# Designing a nanobody against a bacterial DUF2493 domain-containing protein

Target, the DUF2493 domain-containing protein: MRTIVAGSRTINDPEIISEAIRQSGFQITELVSGGARGVDRLGEAWARRNGVPIRVFRADWKRYGRGAGVLRNTQMAEYADALVAVWDGESRGTLDMIQKARKLGLKVFVFRVEGEL

Starting nanobody: EVQLVESGGGVVQPGGSLRLSCAASGFTIRFYPMAWYRQAAGIERELIASIYARGSTFYVDSVKGRFTISRDNSENTMYLQMNSLRAEDTGLYYCARFDLSDLSVDYWGQGTLVTVSS

This is the structural model for those sequences.
Amino acid sequence: MRTIVAGSRTINDPEIISEAIRQSGFQITELVSGGARGVDRLGEAWARRNGVPIRVFRADWKRYGRGAGVLRNTQMAEYADALVAVWDGESRGTLDMIQKARKLGLKVFVFRVEGEL
Amino acid sequence: EVQLVESGGGVVQPGGSLRLSCAASGFTIRFYPMAWYRQAAGIERELIASIYARGSTFYVDSVKGRFTISRDNSENTMYLQMNSLRAEDTGLYYCARFDLSDLSVDYWGQGTLVTVSS
Repeated sequence: MRTIVAGSRTINDPEIISEAIRQSGFQITELVSGGARGVDRLGEAWARRNGVPIRVFRADWKRYGRGAGVLRNTQMAEYADALVAVWDGESRGTLDMIQKARKLGLKVFVFRVEGEL
Repeated sequence: EVQLVESGGGVVQPGGSLRLSCAASGFTIRFYPMAWYRQAAGIERELIASIYARGSTFYVDSVKGRFTISRDNSENTMYLQMNSLRAEDTGLYYCARFDLSDLSVDYWGQGTLVTVSS
């Protein structure tokens, strides 16, 4: 499955991303990333270590302002088959990604974490 | 050969409506992300709305609630319904197709002019 790995920008532990992916049970054929700090970058690193191709959808904040994240998340949900979300329960960008993925019928796995560690 | 042909532009009063059409040939519109761009005099083209294969849409804030992007797969045609038009909506409107691999624009239409003037 083409799988989005998205989550809170404050999460910096790569073992959390590896565990979230393992618990999802998803067979990842391509990692889809929003290119942000935190979970997005850790997911990209996981894909490089595991020989999985990476597709990056970057937000153009300069051109679209606050709408840039919404556009990027829309494009990722339309492209992918699944989402692994690593979420602190508070990130609005992660919530938007989850909602869009569910609306389109993607397979969704949410790995909840307690705040920044 | 991929072609995109816009139509439906014209002169309209503020508060008026127009419906733009983009007739596509050389590909099946259903399977491609597509968009409308706008170019006002002296500035670069800007994305204003996009539509995706699974039916997702995106609008920039300046047109949200006033413009509606849609398509008719049987006519291989994309539309932009523009309501509550304002003077700042004046410009050339371009139909665009996104490349499936990187979502850059790979084909542009010729543009259709919309003038909002009292």

The site centers on the target's helical residues Leu71, Thr74, Gln75 and Glu78, beside a strand carrying Arg55 and Phe57. The nanobody meets it mainly through two binding loops, CDR2 and CDR3.

Numbering is sequential along each chain, and every change is in the nanobody. Each round is compared with the parent sequence, the best design so far. All structures and binding effects here are predictions, and none has been measured.

## The CDR2 and CDR3 loops

Problem: Round 1 combines Arg54Tyr, Phe58Trp and Asp102Glu. Arg54 hydrogen-bonds to the target backbone at Ala77 and Ala80, Phe58 covers target Gly67, Val70 and Leu71, and Asp102 grazes target Arg55. What happens?

Solution: Computed binding goes down sharply, and no reliable complex is predicted. Lost hydrogen bonds or crowding by the rings could contribute, but the effects cannot be separated.

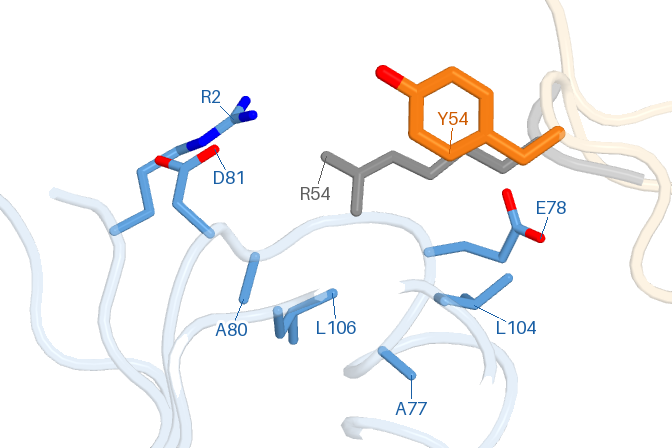
Arg54Tyr overlaid on the parent complex near target Ala77, Glu78 and Ala80, with the old side chain gray, the new one orange and target residues blue. Throughout, dashed lines are the polar contacts of just the one model drawn; the description keeps to bonds found in a majority of the models.

Problem: Ser101 makes a backbone hydrogen bond with target Arg55, which Asp102 only brushes. What do Ser101Thr and Asp102Tyr do in round 2?

Solution: Computed binding goes up, and both enter the parent sequence. Their own contacts are unchanged, but nanobody Leu100 gains a backbone hydrogen bond with target Arg55 and rests against Gln75 and Glu78, while nanobody Leu103 leaves Gln75. The pair probably reseats the loop.

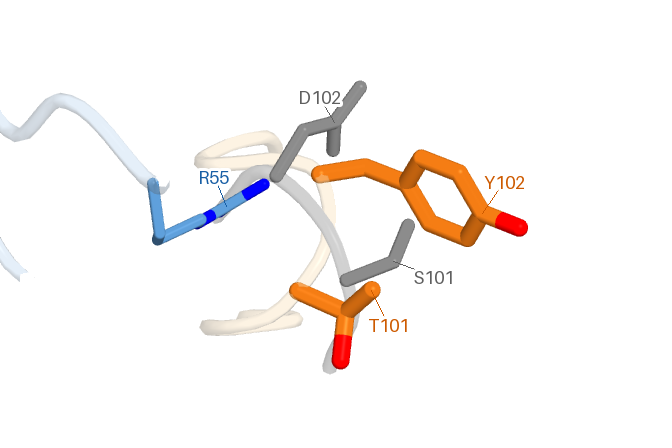
Ser101Thr and Asp102Tyr beside target Arg55.

Problem: Thr101 now makes the backbone bond with target Arg55. How does Thr101Ile fare in round 3?

Solution: Computed binding stays about level, and the change is not kept. The bond persists, probably because it does not need this side chain.

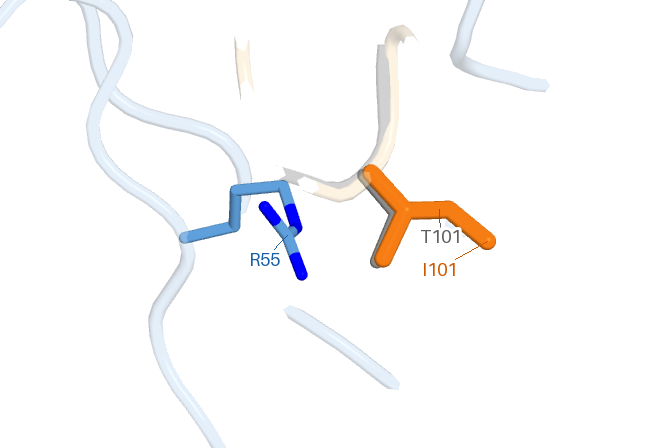
Thr101Ile beside target Arg55.

## Around target Glu78, and out to CDR1

Problem: Round 4 brings Ile29Phe, Arg54Lys and Val105Lys. Only Arg54 has steady target contacts, with Glu78, Ala80 and Leu104. What follows?

Solution: Computed binding goes far down. Lys54 keeps similar contacts and the other two positions still have no steady ones, so the contacts do not explain it.

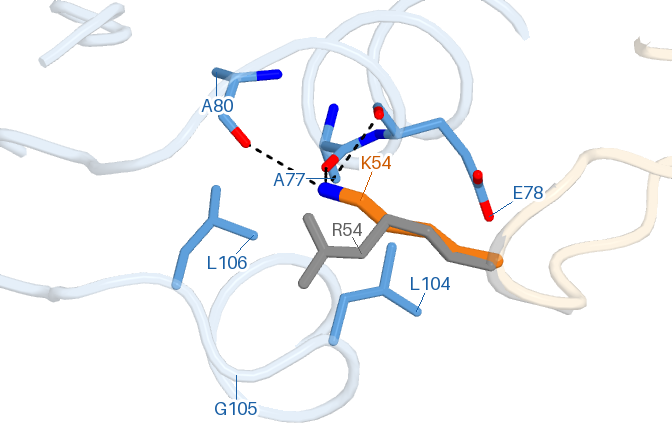
Arg54Lys near target Ala77, Glu78, Ala80 and Leu104.

Problem: Ser56 nestles against target Glu78, making backbone and side-chain hydrogen bonds, and Tyr102 skims target Arg55. What comes of Ser56Phe and Tyr102Asp in round 5?

Solution: Computed binding goes down steeply, leaving the nanobody's placement uncertain. Phenylalanine is bulky and lacks serine's hydroxyl, a plausible cause, though Tyr102Asp may contribute.

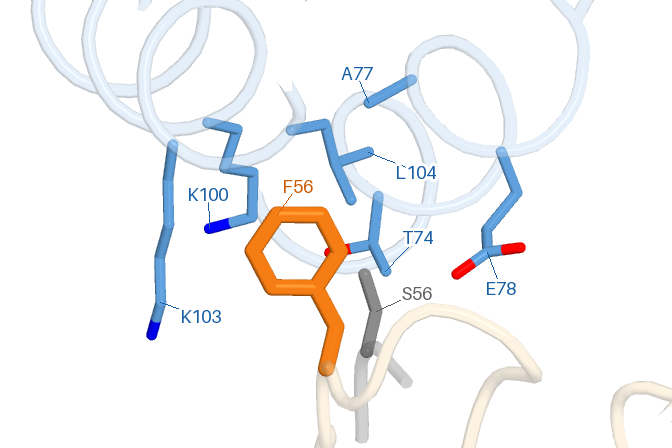
Ser56Phe near target Thr74, Glu78 and Leu104.

Problem: Round 6 tries Ser56Asn alone. Can another polar residue take over serine's bonds to target Glu78?

Solution: Computed binding goes down heavily, with no dependable bound arrangement. This spot seems to need serine's small size and geometry, beyond mere polarity.

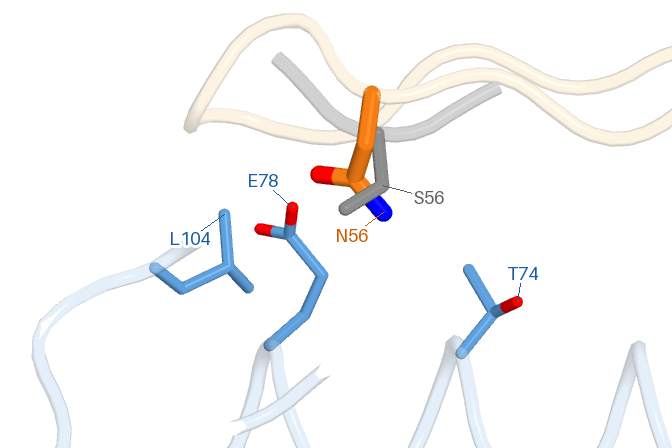
Ser56Asn overlaid on the parent complex near target Thr74, Glu78 and Leu104.

Problem: Phe31, in CDR1, has no lasting contact with the target. What does Phe31Arg do in round 7?

Solution: Computed binding goes up, and Arg31 joins the parent sequence. It makes no lasting contact either, so the interface offers no direct explanation.

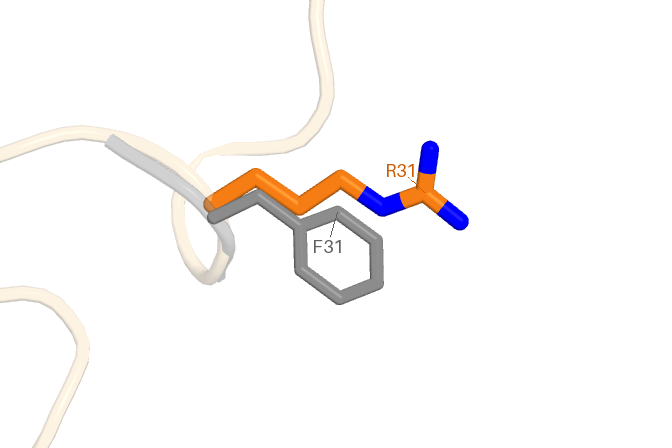
Phe31Arg, with no target residue close enough to draw.

## Target Arg55 and Gln75

Problem: Round 8 repeats Thr101Ile with Arg31 present. Thr101 still makes its backbone bond with target Arg55. What results?

Solution: Computed binding hardly moves, so threonine stays. The bond again survives, suggesting that either side chain suits this loop arrangement.

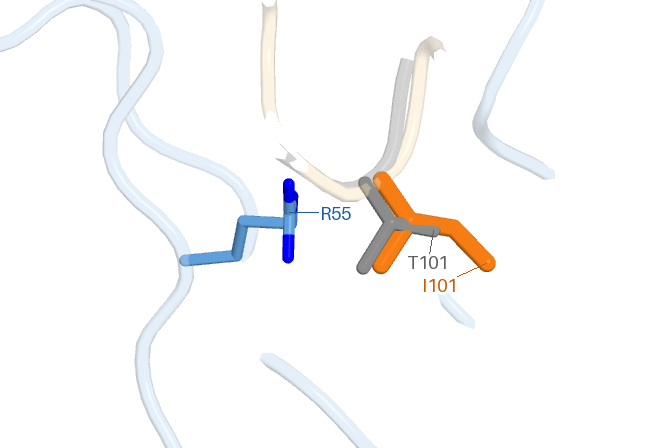
Thr101Ile next to target Arg55.

Problem: Round 9 combines Ile29Leu, Tyr52Phe and Thr101Ile. Tyr52 lies against target Thr74, Gln75 and Glu78 and hydrogen-bonds to Gln75. Thr101 bonds to target Arg55, and Ile29 has no steady partner. How does the trio fare?

Solution: Computed binding goes down sharply. Phe52 reaches target Leu71 but loses the Gln75 bond, and Ile101 only grazes target Arg55 and Phe57. Nanobody Arg54 and Leu100 also lose contacts with target Ala77 and Gln75, respectively. These losses may add up.

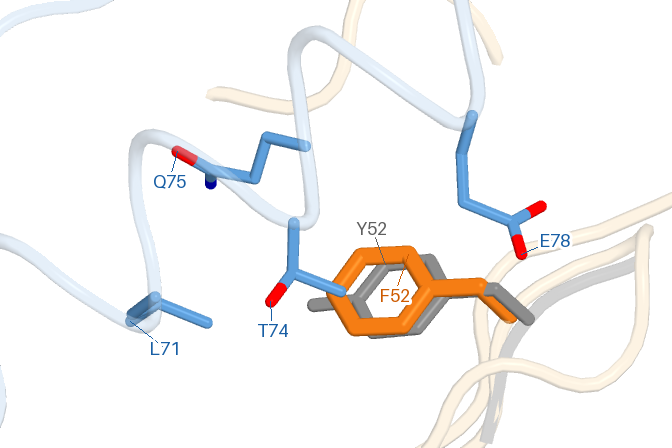
Tyr52Phe among target Leu71, Thr74, Gln75 and Glu78.

Problem: What happens in round 10, when Tyr52Phe and Thr101Ile alone replace those partners of target Gln75 and Arg55?

Solution: Again computed binding goes far down, so the fall does not require Ile29Leu. Ile101 keeps its backbone bond, and nanobody Leu103 gains target Gln75, but the other losses recur. Removing tyrosine's hydroxyl seems costly with this version of CDR3.

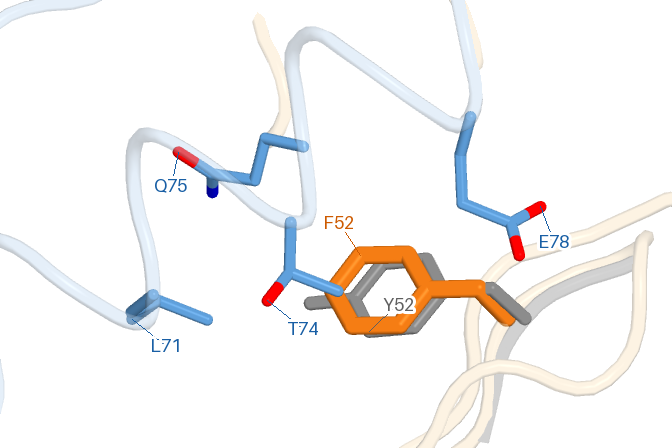
Tyr52Phe facing target Leu71, Thr74, Gln75 and Glu78.

Problem: Round 11 joins Tyr52Phe and Thr101Ile with Tyr102Thr. Tyr52 bonds to target Gln75, while Thr101 bonds to target Arg55 and Tyr102 brushes it. What is the effect?

Solution: Computed binding goes up, and all three enter the parent sequence. Ile101 settles against target Arg55, Phe57 and Tyr79, and both it and Leu100 make backbone hydrogen bonds with target Gln75. Nanobody Leu103 trades target Phe57 for Tyr64 and Leu71, while Phe52 covers target Leu71, Thr74 and Glu78.

Only Tyr102Thr separates this variant from round 10. Thr102 has no steady contact, so it probably lets CDR3 rearrange and give target Gln75 new partners in place of the hydroxyl.

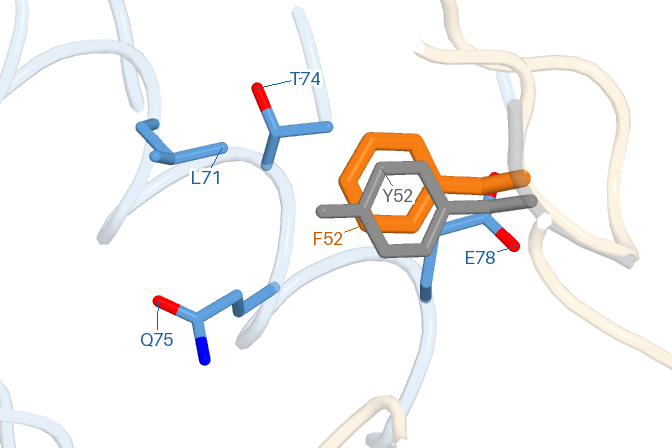
Tyr52Phe against target Leu71, Thr74, Gln75 and Glu78.

## The patch at target Phe57 and Tyr79

Problem: Ile101 sits against target Arg55, Phe57 and Tyr79. How does Ile101Tyr perform in round 12?

Solution: Computed binding goes down steeply. Tyr101 keeps the backbone bond with target Gln75 but loses that packing, and neighboring Leu100 loses packing too. The ring is probably too large for the patch.

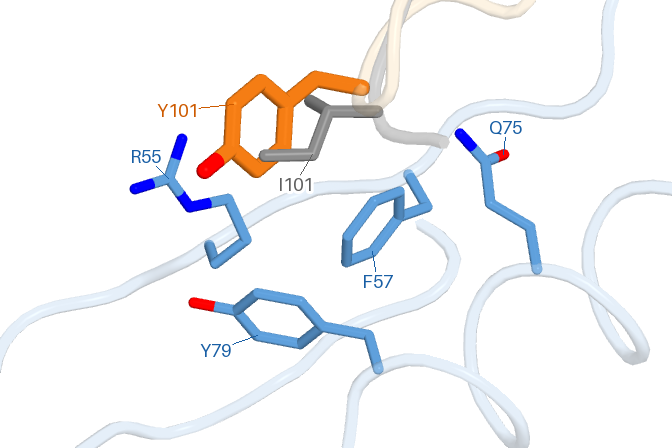
Ile101Tyr near target Arg55, Phe57, Gln75 and Tyr79.

Problem: Ile101 occupies that patch, and Leu103 touches target Tyr64, Leu71 and Gln75. What do Ile101Leu and Leu103Ile bring in round 13?

Solution: The pair sends computed binding far down. Leu101 makes only a backbone bond with target Arg55, Ile103 touches target Phe57 and Gln75, and the loop's backbone bonds with Gln75 disappear. Side-chain branching likely matters at one or both positions.

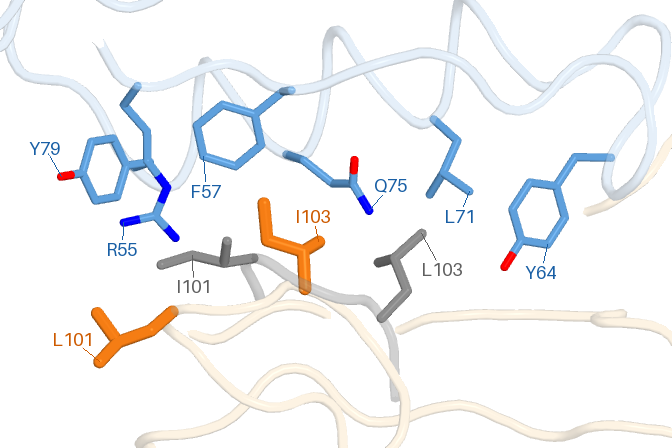
Ile101Leu and Leu103Ile near target Arg55, Phe57, Tyr64 and Gln75.

## Across the target's helical face

Problem: Phe52 covers target Leu71, Thr74 and Glu78, and Phe58 covers target Gly67, Val70 and Leu71. What follows Phe52Arg and Phe58Leu in round 14?

Solution: Computed binding goes down heavily, and the nanobody sits differently. Arg52 bonds to the target backbone at Ala77, Glu78 and Ala80, while Leu58 moves to target Leu104 and Gly105. One or both rings probably help position the nanobody.

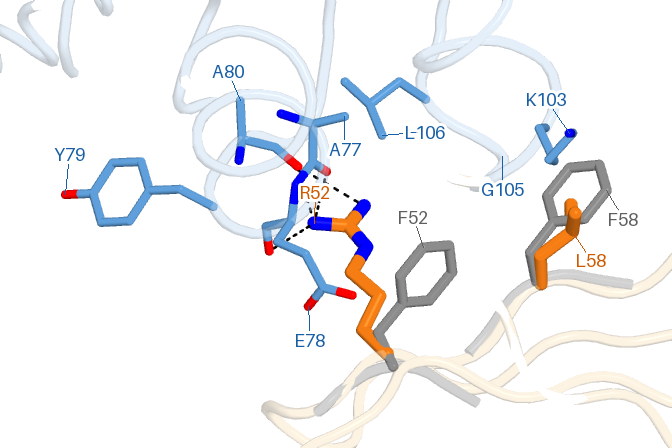
Phe52Arg and Phe58Leu near target Ala77, Glu78, Ala80 and Gly105, with the parent nanobody overlaid on the new arrangement.

Problem: Round 15 tries Phe52Tyr, Phe58Asp and Phe98Trp. Phe52 and Phe58 share target Leu71, while Phe98 has no steady contact. What results?

Solution: Computed binding goes down sharply, and no trustworthy complex emerges. Earlier parent sequences accommodate Tyr52, so placing charged Asp58 on a nonpolar surface is a likelier cause, though it is not tested alone.

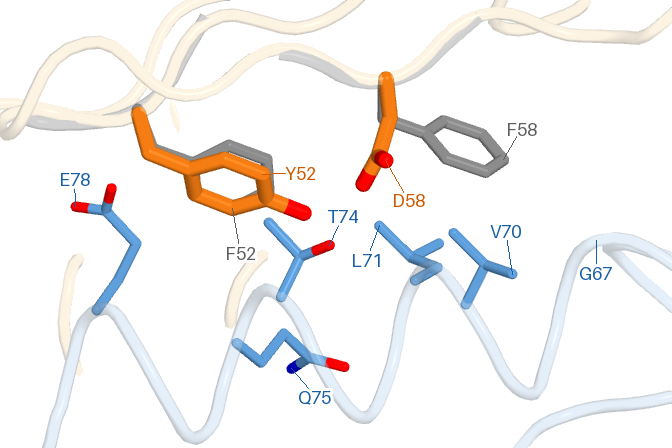
Phe52Tyr and Phe58Asp overlaid on the parent complex near target Gly67, Val70, Leu71 and Gln75.

Problem: Arg54 bonds to the target backbone at Glu78 and Ala80 and leans on target Leu104, near the target's positively charged Arg2. What does Arg54Met do in round 16?

Solution: Computed binding goes far down, with no reliable placement. Methionine removes the like-charge pairing, but its side chain cannot donate hydrogen bonds, which apparently matter more.

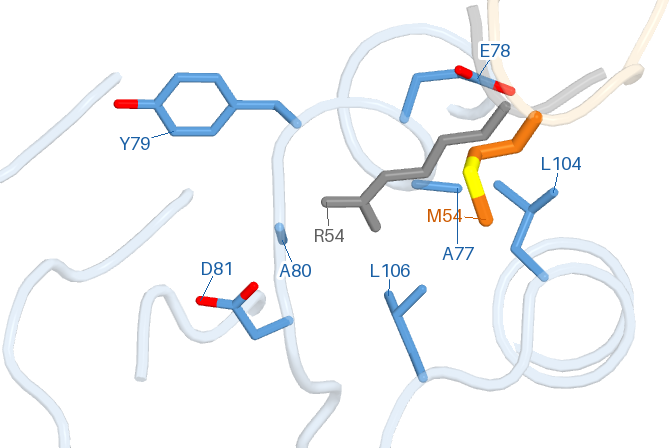
Arg54Met overlaid on the parent complex near target Glu78, Ala80 and Leu104.

Problem: Leu100 touches target Gln75, Glu78 and Tyr79, and Leu103 touches target Tyr64, Leu71 and Gln75. How do Leu100Arg and Leu103Ile fare in round 17?

Solution: Computed binding goes down steeply. Arg100 finds no steady partner, Ile103 retains only target Gln75, and Ile101 loses target Phe57 and its Gln75 bond. Either change could unseat the loop.

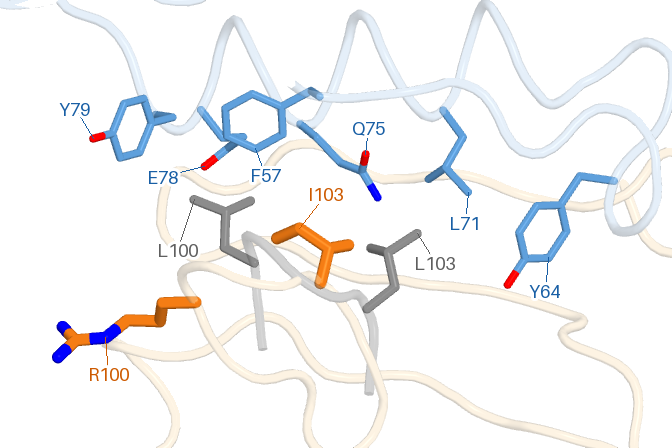
Leu100Arg and Leu103Ile near target Tyr64, Leu71, Gln75, Glu78 and Tyr79.

## The whole interface

The best design comes from round 11 and carries Phe31Arg, Tyr52Phe, Ser101Ile and Asp102Thr. Its computed binding is far above that of the starting nanobody, and its interface is predicted with confidence.

Final nanobody: EVQLVESGGGVVQPGGSLRLSCAASGFTIRRYPMAWYRQAAGIERELIASIFARGSTFYVDSVKGRFTISRDNSENTMYLQMNSLRAEDTGLYYCARFDLITLSVDYWGQGTLVTVSS

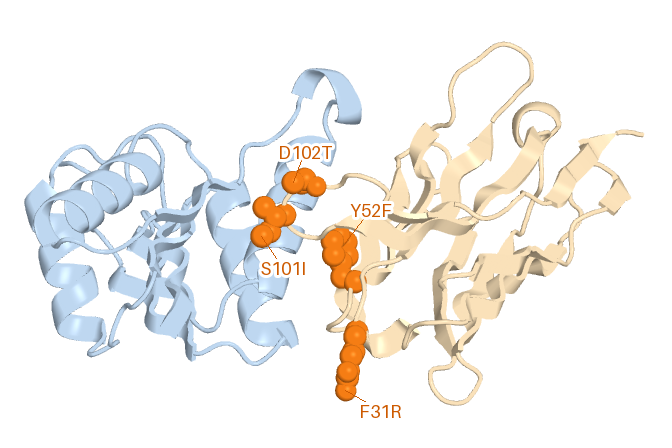
The final complex, with the target pale blue, the nanobody pale orange and side chains that differ from the start as orange spheres.

In CDR2, the predictions favor small, hydroxyl-bearing Ser56 against target Glu78, Arg54 donating hydrogen bonds to the nearby target backbone, and aromatic rings at 52 and 58 over the helical face. In the framework, Leu47 rests on target Tyr64 and Asp61 forms a salt bridge with target Arg66, though neither is varied.

In CDR3, they favor nonpolar Leu100, Ile101 and Leu103, with backbone hydrogen bonds to target Gln75. Phe52 and Ile101 together are favored with threonine at 102 and disfavored with tyrosine there. Arg31 in CDR1 is also preferred, for no evident structural reason.

The predictions argue against larger residues at 56, methionine at 54 and tyrosine at 101. On the weaker evidence of combined changes, they also discourage other replacements of Arg54, charges at 52, 58 or 100, and exchanging leucine and isoleucine at 101 and 103.